A binder for this site on the FMN-binding domain-containing protein from unclassified Variovorax had to cover exposed hydrophobic and aromatic side chains while accommodating the charges of both signs scattered among them. All structures and binding outcomes described here were computational predictions, and none was measured.

Target sequence: MAGSGVAAAALWQTRAFAATFMDIDEAKKILLPRATSFQLVALDLGAPRIADLAMVTHTQPPRGYAPMAWTGFTEDKRVGWVLSDRAIGKYELIDFAAGFEADGSVSGLEILAYRESHGAEIRTPAWRRQFVGRKGPDQLRFNDDIRSISGATLSCQHVTEAVQRLSVLVQQLAQKPART

Starting minibinder: NKREEELAEYAKYLKEVLAKAIAAKAAGDEEKLARAMETWDYMFSYVEGKFGGLEDLTEELKEVYAAYQKFKESLQ

A model of the two together, with the target as the first chain:
Amino acid sequence: MAGSGVAAAALWQTRAFAATFMDIDEAKKILLPRATSFQLVALDLGAPRIADLAMVTHTQPPRGYAPMAWTGFTEDKRVGWVLSDRAIGKYELIDFAAGFEADGSVSGLEILAYRESHGAEIRTPAWRRQFVGRKGPDQLRFNDDIRSISGATLSCQHVTEAVQRLSVLVQQLAQKPART
Amino acid sequence: NKREEELAEYAKYLKEVLAKAIAAKAAGDEEKLARAMETWDYMFSYVEGKFGGLEDLTEELKEVYAAYQKFKESLQ
């Protein structure tokens, strides 16, 4: 019965060594476990939509803003979304994914890749759990709703701002039919 | 003041990222070079959004921006 523990340990060590902690497909399963399939969704990121996003979140999307989104389904019923994005750490970009329930509330947050020591505390479950159940922008404000970790303030701030934007994008997706 | 302190911190971060890009180019590491340049562009875009366009930034940040543009030209 010990063989299972050895295999799990090997997977953990491999992911930590590569500085990539999980891929998007693993994140999808964690973030939206009820979904049995995912479909890539095109986001409208044209200038009018970016301007609106900046206005309602009080953040500035970076140049080349290119989050990705998948709709999750159980059979033919839409059950939520997983979105991936990037945020600034201190000297490197952070790759992450956020899950959203069908009602638009955050289901979870997973850090996919992070290649610097500063701010790595954002990987802790306690910090990431703060996002669960919230809808942006009003419930996802840095310091008002989501507290930082001492020594990781920049990473916490930048990820929180990015999740605010994703939450608004999801609300826009939710106004559309479930197809594609 | 607090604004000047934040801008000085971002100037420091942008200088460090540019240094990583320069080292990656010298080493022939195209993956690290591309990642460092992407990070630099992303961070500067964030600074512009939070603090204003280039003419509203500190002289230190204007100098870092110019250094980065010169580095990009050298990649020809």
């Amino acid at each position: 019965m010990a063989g299972s523990g050895v295999a799990a340990a090997a997977l953990w060590q491999t992911r930590a060594f590569a500085a990539t902690f999980m891929d998007i497909d693993e994140a999808k399963k964690i973030l939206l476990p009820r979904a049995t399939s995912f479909q890539l969704v095109a986001l409208d990121l044209g200038a009018p939509r970016i301007a609106d996003l900046a206005m309602v979140t009080h953040t500035q999307p970076p140049r080349g803003y290119a989050p990705m989104a998948w709709t999750g389904f159980t059979e033919d019923k839409r059950v939520g979304w997983v979105l991936s994005d990037r945020a600034i750490g201190k000297y490197e970009l952070i790759d992450f994914a956020a899950g959203f329930e069908a009602d638009g509330s955050v289901s979870g947050l997973e850090i996919l890749a992070y290649r610097e020591s500063h701010g790595a505390e954002i990987r802790t479950p306690a910090w990431r759990r703060q996002f669960v159940g919230r809808k942006g922008p009003d419930q996802l404000r840095f310091n008002d709703d989501i507290r930082s970790i001492s020594g990781a303030t920049l990473s916490c701030q930048h990820v929180t701002e990015a999740v605010q934007r994703l939450s608004v994008l999801v609300q826009q997706l939710a106004q559309k039919p479930a197809r594609t | 003041n607090k604004r000047e302190e934040e801008l000085a911190e971002y100037a420091k971060y942008l200088k460090e990222v540019l240094a990583k890009a320069i080292a990656a180019k010298a080493a022939g590491d195209e993956e690290k070079l591309a990642r460092a340049m992407e990070t630099w562009d992303y961070m500067f875009s964030y600074v512009e959004g939070k603090f204003g366009g280039l003419e509203d930034l500190t002289e230190e940040l204007k100098e870092v921006y110019a250094a980065y543009q010169k580095f990009k030209e050298s990649l020809q």

The 76-residue binder met the site with two helices. Helix 1 lay against target K90, Y91, E92, L154 and H158, while helix 2 crossed target I88 and L93 and reached P62, R63 and R86. Each variant was made from, and compared with, the best design at that point, called the baseline.

For Y to I at position 42, the predicted binding outlook was neutral, and the baseline stood. On helix 2, the tyrosine had rested against target P62, R86, I88 and L93 and hydrogen-bonded to the R86 backbone. Isoleucine gave up R86 but kept the hydrophobic partners, which apparently sufficed in this background.

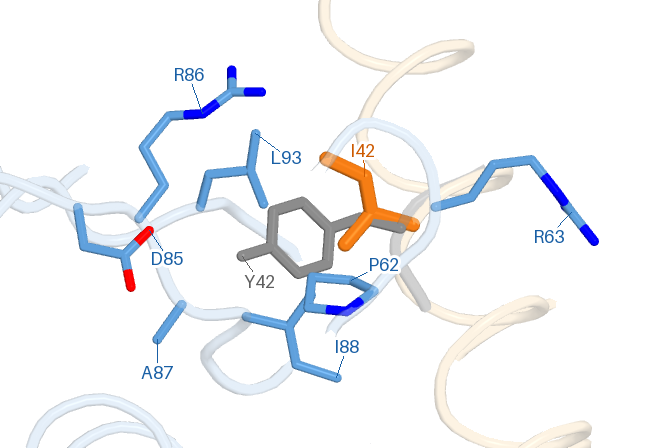
Y to I at position 42, with the old side chain gray, the new one orange, and target residues including P62, R86, I88 and L93 blue. Dashes in these pictures mark polar contacts in a single prediction; only those that persist from model to model count as bonds in the text.

Mutating K to E at position 20 weakened predicted binding relative to the baseline. The helix 1 lysine had formed a salt bridge with target E92. Glutamate found no lasting partner and was probably repelled by that acid.

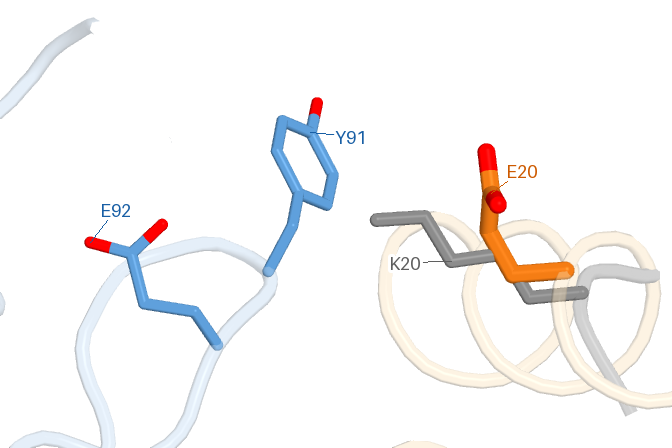
K to E at position 20, near target Y91 and E92.

With Y to M at position 10, modelled binding was worse. Methionine could not replace the hydrogen bond from this helix 1 tyrosine to target H158. Helix 2 also lost some contact with target P62, I88 and L93, suggesting that the tyrosine helped seat the whole binder.

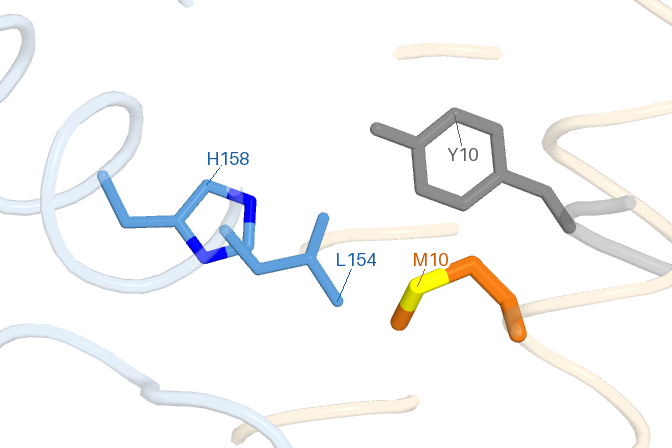
Y to M at position 10, near target L154 and H158.

What K to D at position 20 did was sharply reduce predicted binding. No reliable bound arrangement emerged, so the new contacts could not be read. As with glutamate, the likely cause was an acid replacing the positive partner of target E92.

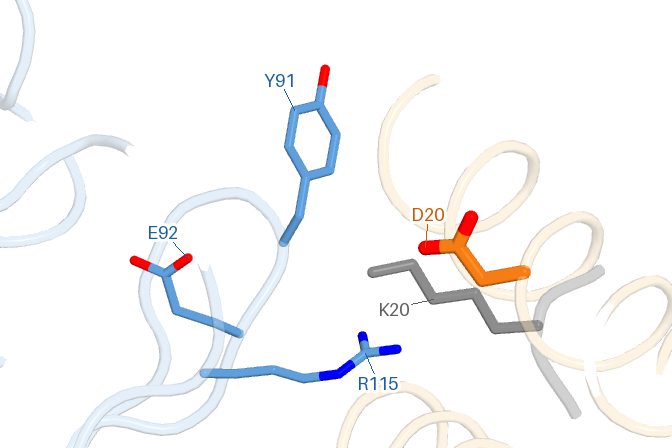
K to D at position 20, with target Y91, E92 and R115.

T to V at position 39 had a neutral computed outlook and was not kept. The helix 2 threonine had touched target E92 and L93, whereas valine touched only E92. Binder K20 lost its salt bridge and binder Y46 left target I88, but binder R35 picked up L93, perhaps compensating.

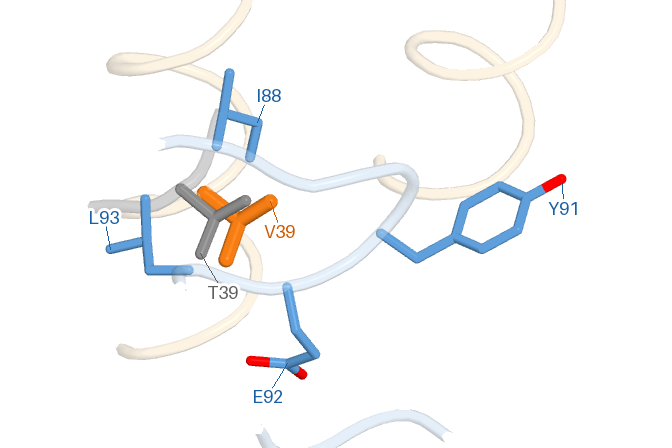
T to V at position 39, with target I88, Y91, E92 and L93.

Y to I at position 13 improved predicted binding and became the baseline. Isoleucine preserved this helix 1 position's contacts with target K90 and Y91 while giving up L154. A compact hydrophobic side chain may have fitted that target loop more comfortably, although the contacts alone did not explain the gain.

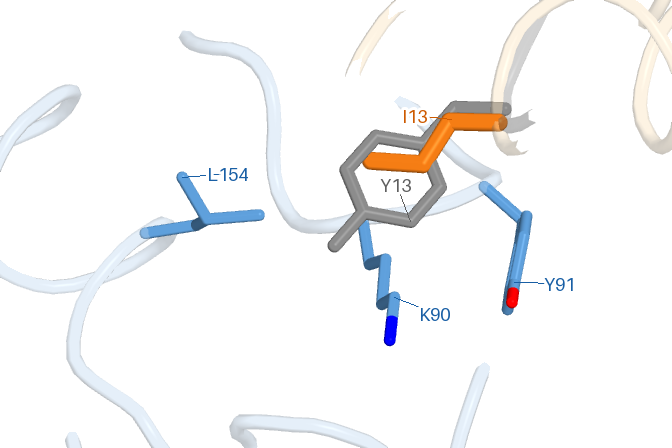
Y to I at position 13, with target K90, Y91 and L154.

With M to Y at position 43, binding was predicted to be worse. Both side chains reached target I88 from helix 2, but binder Y10 lost its hydrogen bond to target H158. The rigid ring may have crowded a space that suited flexible methionine.

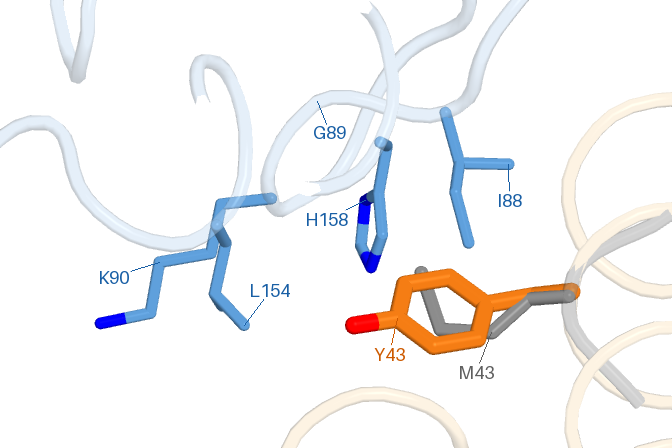
M to Y at position 43, near target I88, K90, L154 and H158.

The effect of Y to F at position 46 was a large drop in modelled binding. In the baseline, this helix 2 tyrosine lay against target I88, H158 and E161 and hydrogen-bonded to E161. Phenylalanine retained only H158, and the polar links made by binder Y10 and K20 also disappeared. The hydroxyl seemed to hold the ring in place, and a new hydrogen bond from binder E16 to target Y91 did not make up for it.

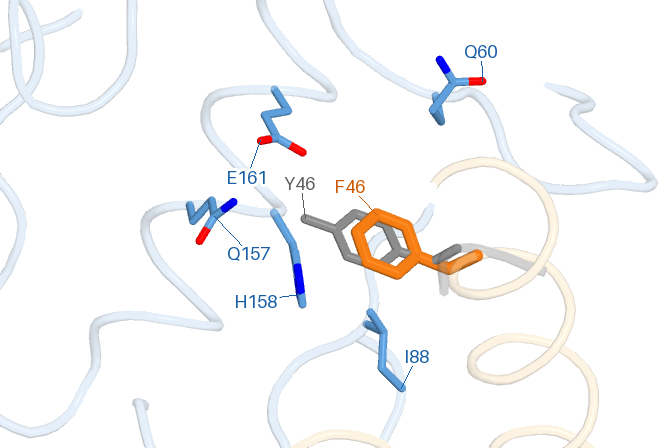
Y to F at position 46, with target I88, Q157, H158 and E161.

For Y to Q at position 42, the predicted outlook was strongly negative. Glutamine kept target P62 but lost I88, L93 and the R86 backbone bond, while binder Y10 lost its bond to target H158. Unlike isoleucine, this polar side chain apparently could not cover the hydrophobic patch on the target's strands.

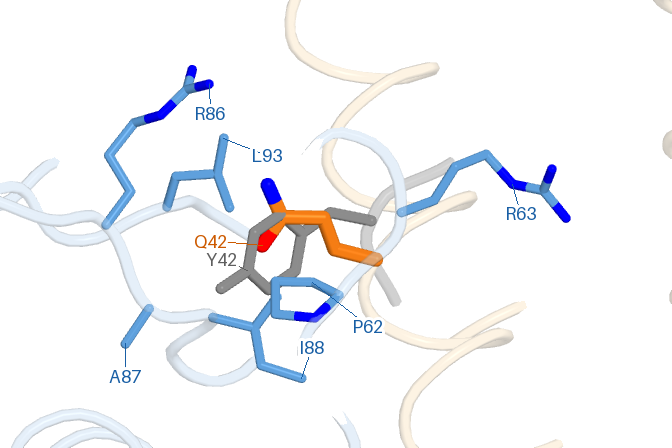
Y to Q at position 42, with target P62, R86, I88 and L93.

Mutating E to V at position 16 improved computed binding, and valine joined I13 in the baseline. Old and new residues both met target Y91 from helix 1, but valine probably offered the ring a better nonpolar surface. Binder Y10 also settled against target H158, adding to its hydrogen bond.

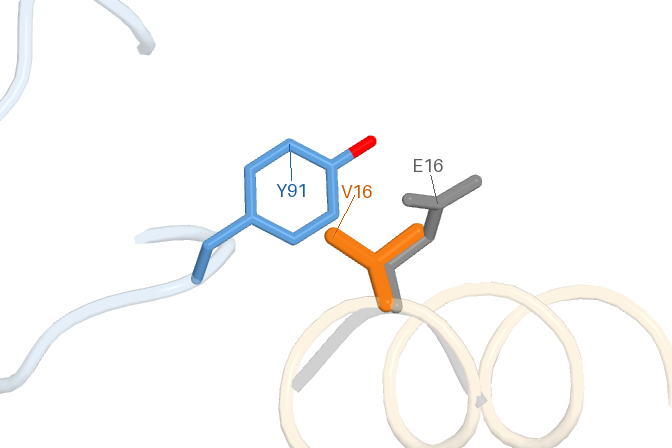
E to V at position 16, beside target Y91.

With M to Y at position 43 on this updated baseline, predicted binding was again worse. Tyrosine kept target I88 and now reached H158, while binder Y10 lost all contact with that histidine. The new ring appeared to displace an existing partner.

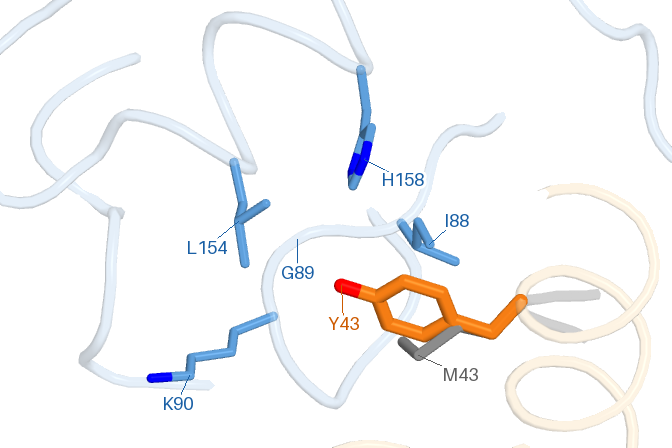
M to Y at position 43, with target I88, G89, L154 and H158.

What Y to H at position 42 did was greatly reduce expected binding. Histidine still touched target P62, I88 and L93 but lost R86, including the backbone bond. Binder Y10 parted from target H158 and binder Y46 from I88, although binder E9 gained a salt bridge to target K90. A smaller, more polar ring seemed a poor match for this patch.

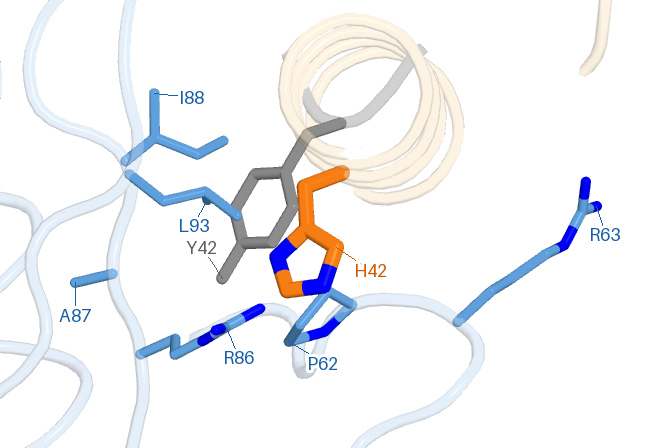
Y to H at position 42, with target P62, R86, I88 and L93.

Y to I at position 42, now alongside I13 and V16, had a negative predicted outlook. Isoleucine again kept the hydrophobic partners and lost target R86. This time, however, binder Y10 also left target H158 and binder S45 left target P62, losses that a bridge from binder E9 to target K90 apparently did not offset. Tolerance of this mutation thus depended on the surrounding sequence.

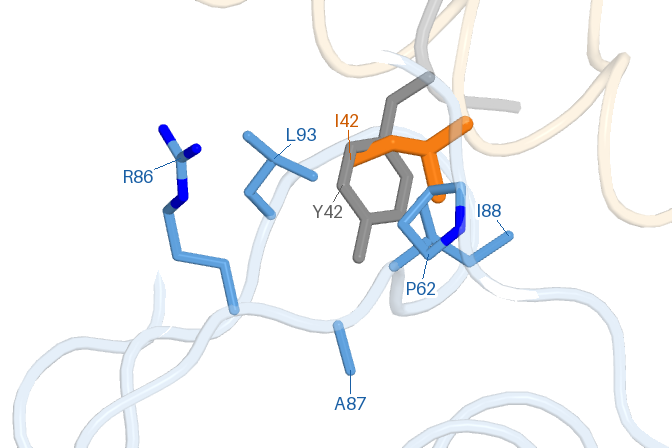
Y to I at position 42, with target P62, R86, A87, I88 and L93.

Mutating E to Y at position 48 weakened modelled binding relative to the baseline. The helix 2 glutamate had paired with target R63, whereas tyrosine made no persistent contact. That loop arginine seemed better served by an opposite charge than by an aromatic ring.

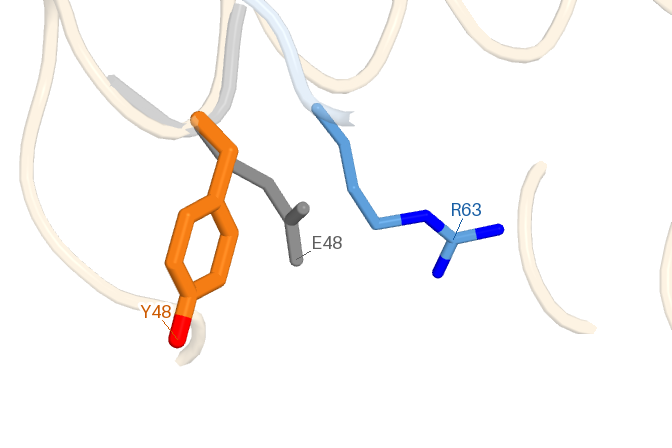
E to Y at position 48, beside target R63.

With E to D at position 38, predicted binding was better, and the mutation entered the baseline. The shorter acid on helix 2 kept the salt bridge to target R86 and no longer touched L93. It may have held the charge pair with less flexibility to lose, but no new contact accounted for the improvement.

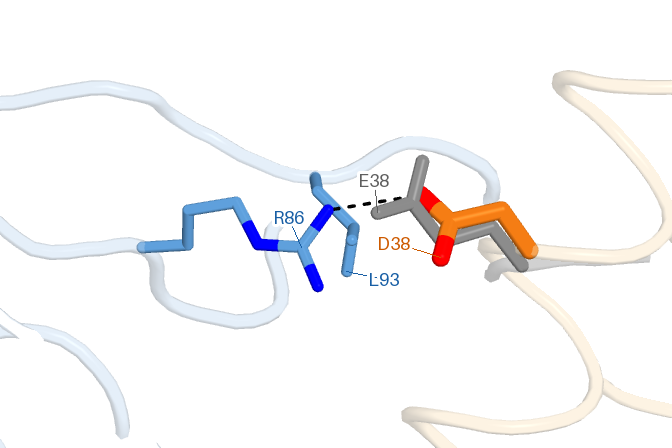
E to D at position 38, with target R86 and L93.

K to R at position 50 left computed binding essentially as it was and was not adopted. Lysine had only grazed target Q60, Q157 and E161 from helix 2, and arginine only grazed Q157, consistent with a peripheral position.

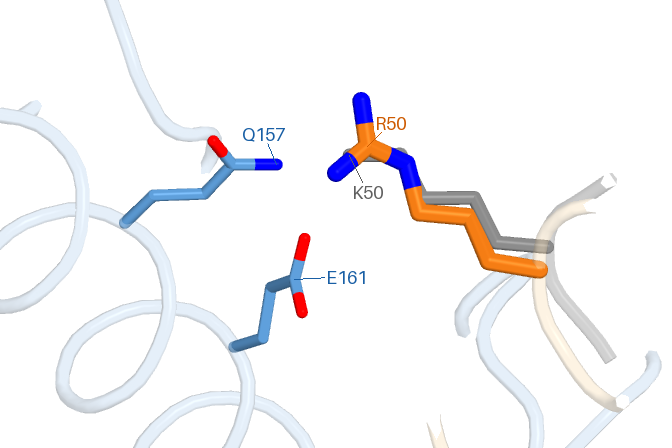
K to R at position 50, near target Q157 and E161.

For M to Y at position 43 with D38 in place, the predicted outlook was strongly negative. Methionine now touched both target I88 and Y91, while tyrosine kept only I88 and once more separated binder Y10 from target H158. Loss of that hydrogen bond was the common feature in all three backgrounds.

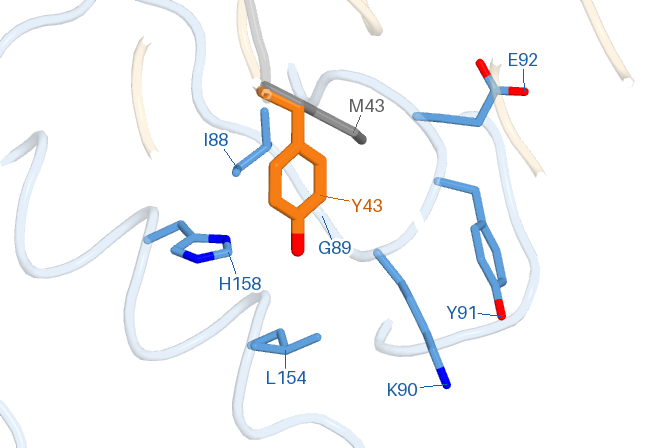
M to Y at position 43, with target I88, Y91, E92 and H158.

Mutating K to R at position 32 left predicted binding about level with the baseline, which was retained. Neither side chain at this helix 2 position engaged the target consistently, so the swap had little to act on.

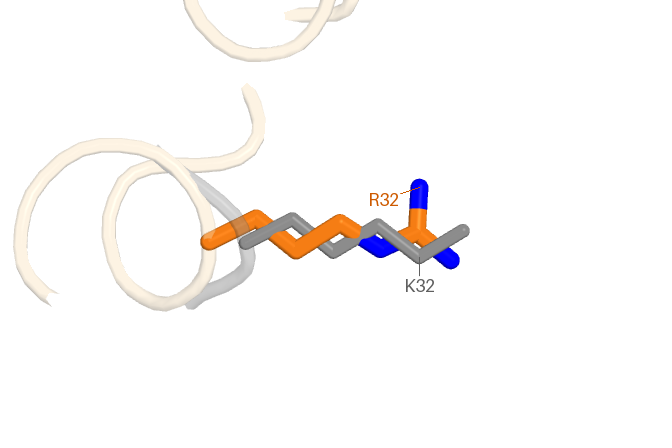
K to R at position 32, with no target residue close enough to be drawn.

The best design combined Y to I at position 13, E to V at position 16 and E to D at position 38. It was predicted to bind far better than the starting design, and its interface was modelled with confidence.

Final sequence: NKREEELAEYAKILKVVLAKAIAAKAAGDEEKLARAMDTWDYMFSYVEGKFGGLEDLTEELKEVYAAYQKFKESLQ

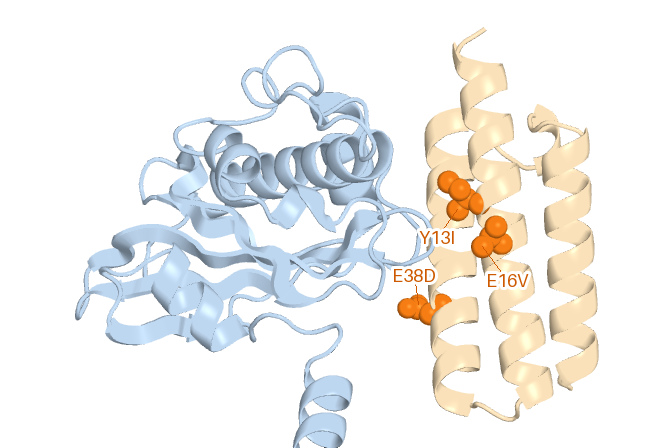
The final complex, with the target pale blue, the binder pale orange and the side chains that differ from the start as orange spheres.

Overall, the predictions favored an interface carried by three binder tyrosines: Y10 bonded to target H158, Y46 bonded to target E161, and Y42 covering target P62, I88 and L93 while bonding to the R86 backbone. They favored compact hydrophobic residues at binder positions 13 and 16 against target Y91, and flexible methionine at position 43 over target I88. Around that core they preferred complementary charges, with lysine at position 20 for target E92, aspartate at 38 for target R86 and glutamate at 48 for target R63.

The changes to avoid, according to the models, were an acid at position 20, tyrosine at 43 or 48, smaller polar residues at 42, and loss of the tyrosine hydrogen bonds at 10 or 46. Isoleucine at 42 was at best tolerated, and conservative swaps at 32, 39 and 50 offered no predicted gain. The most frequent warning sign was loss of the bond between binder Y10 and target H158, even when the mutation lay on the other helix.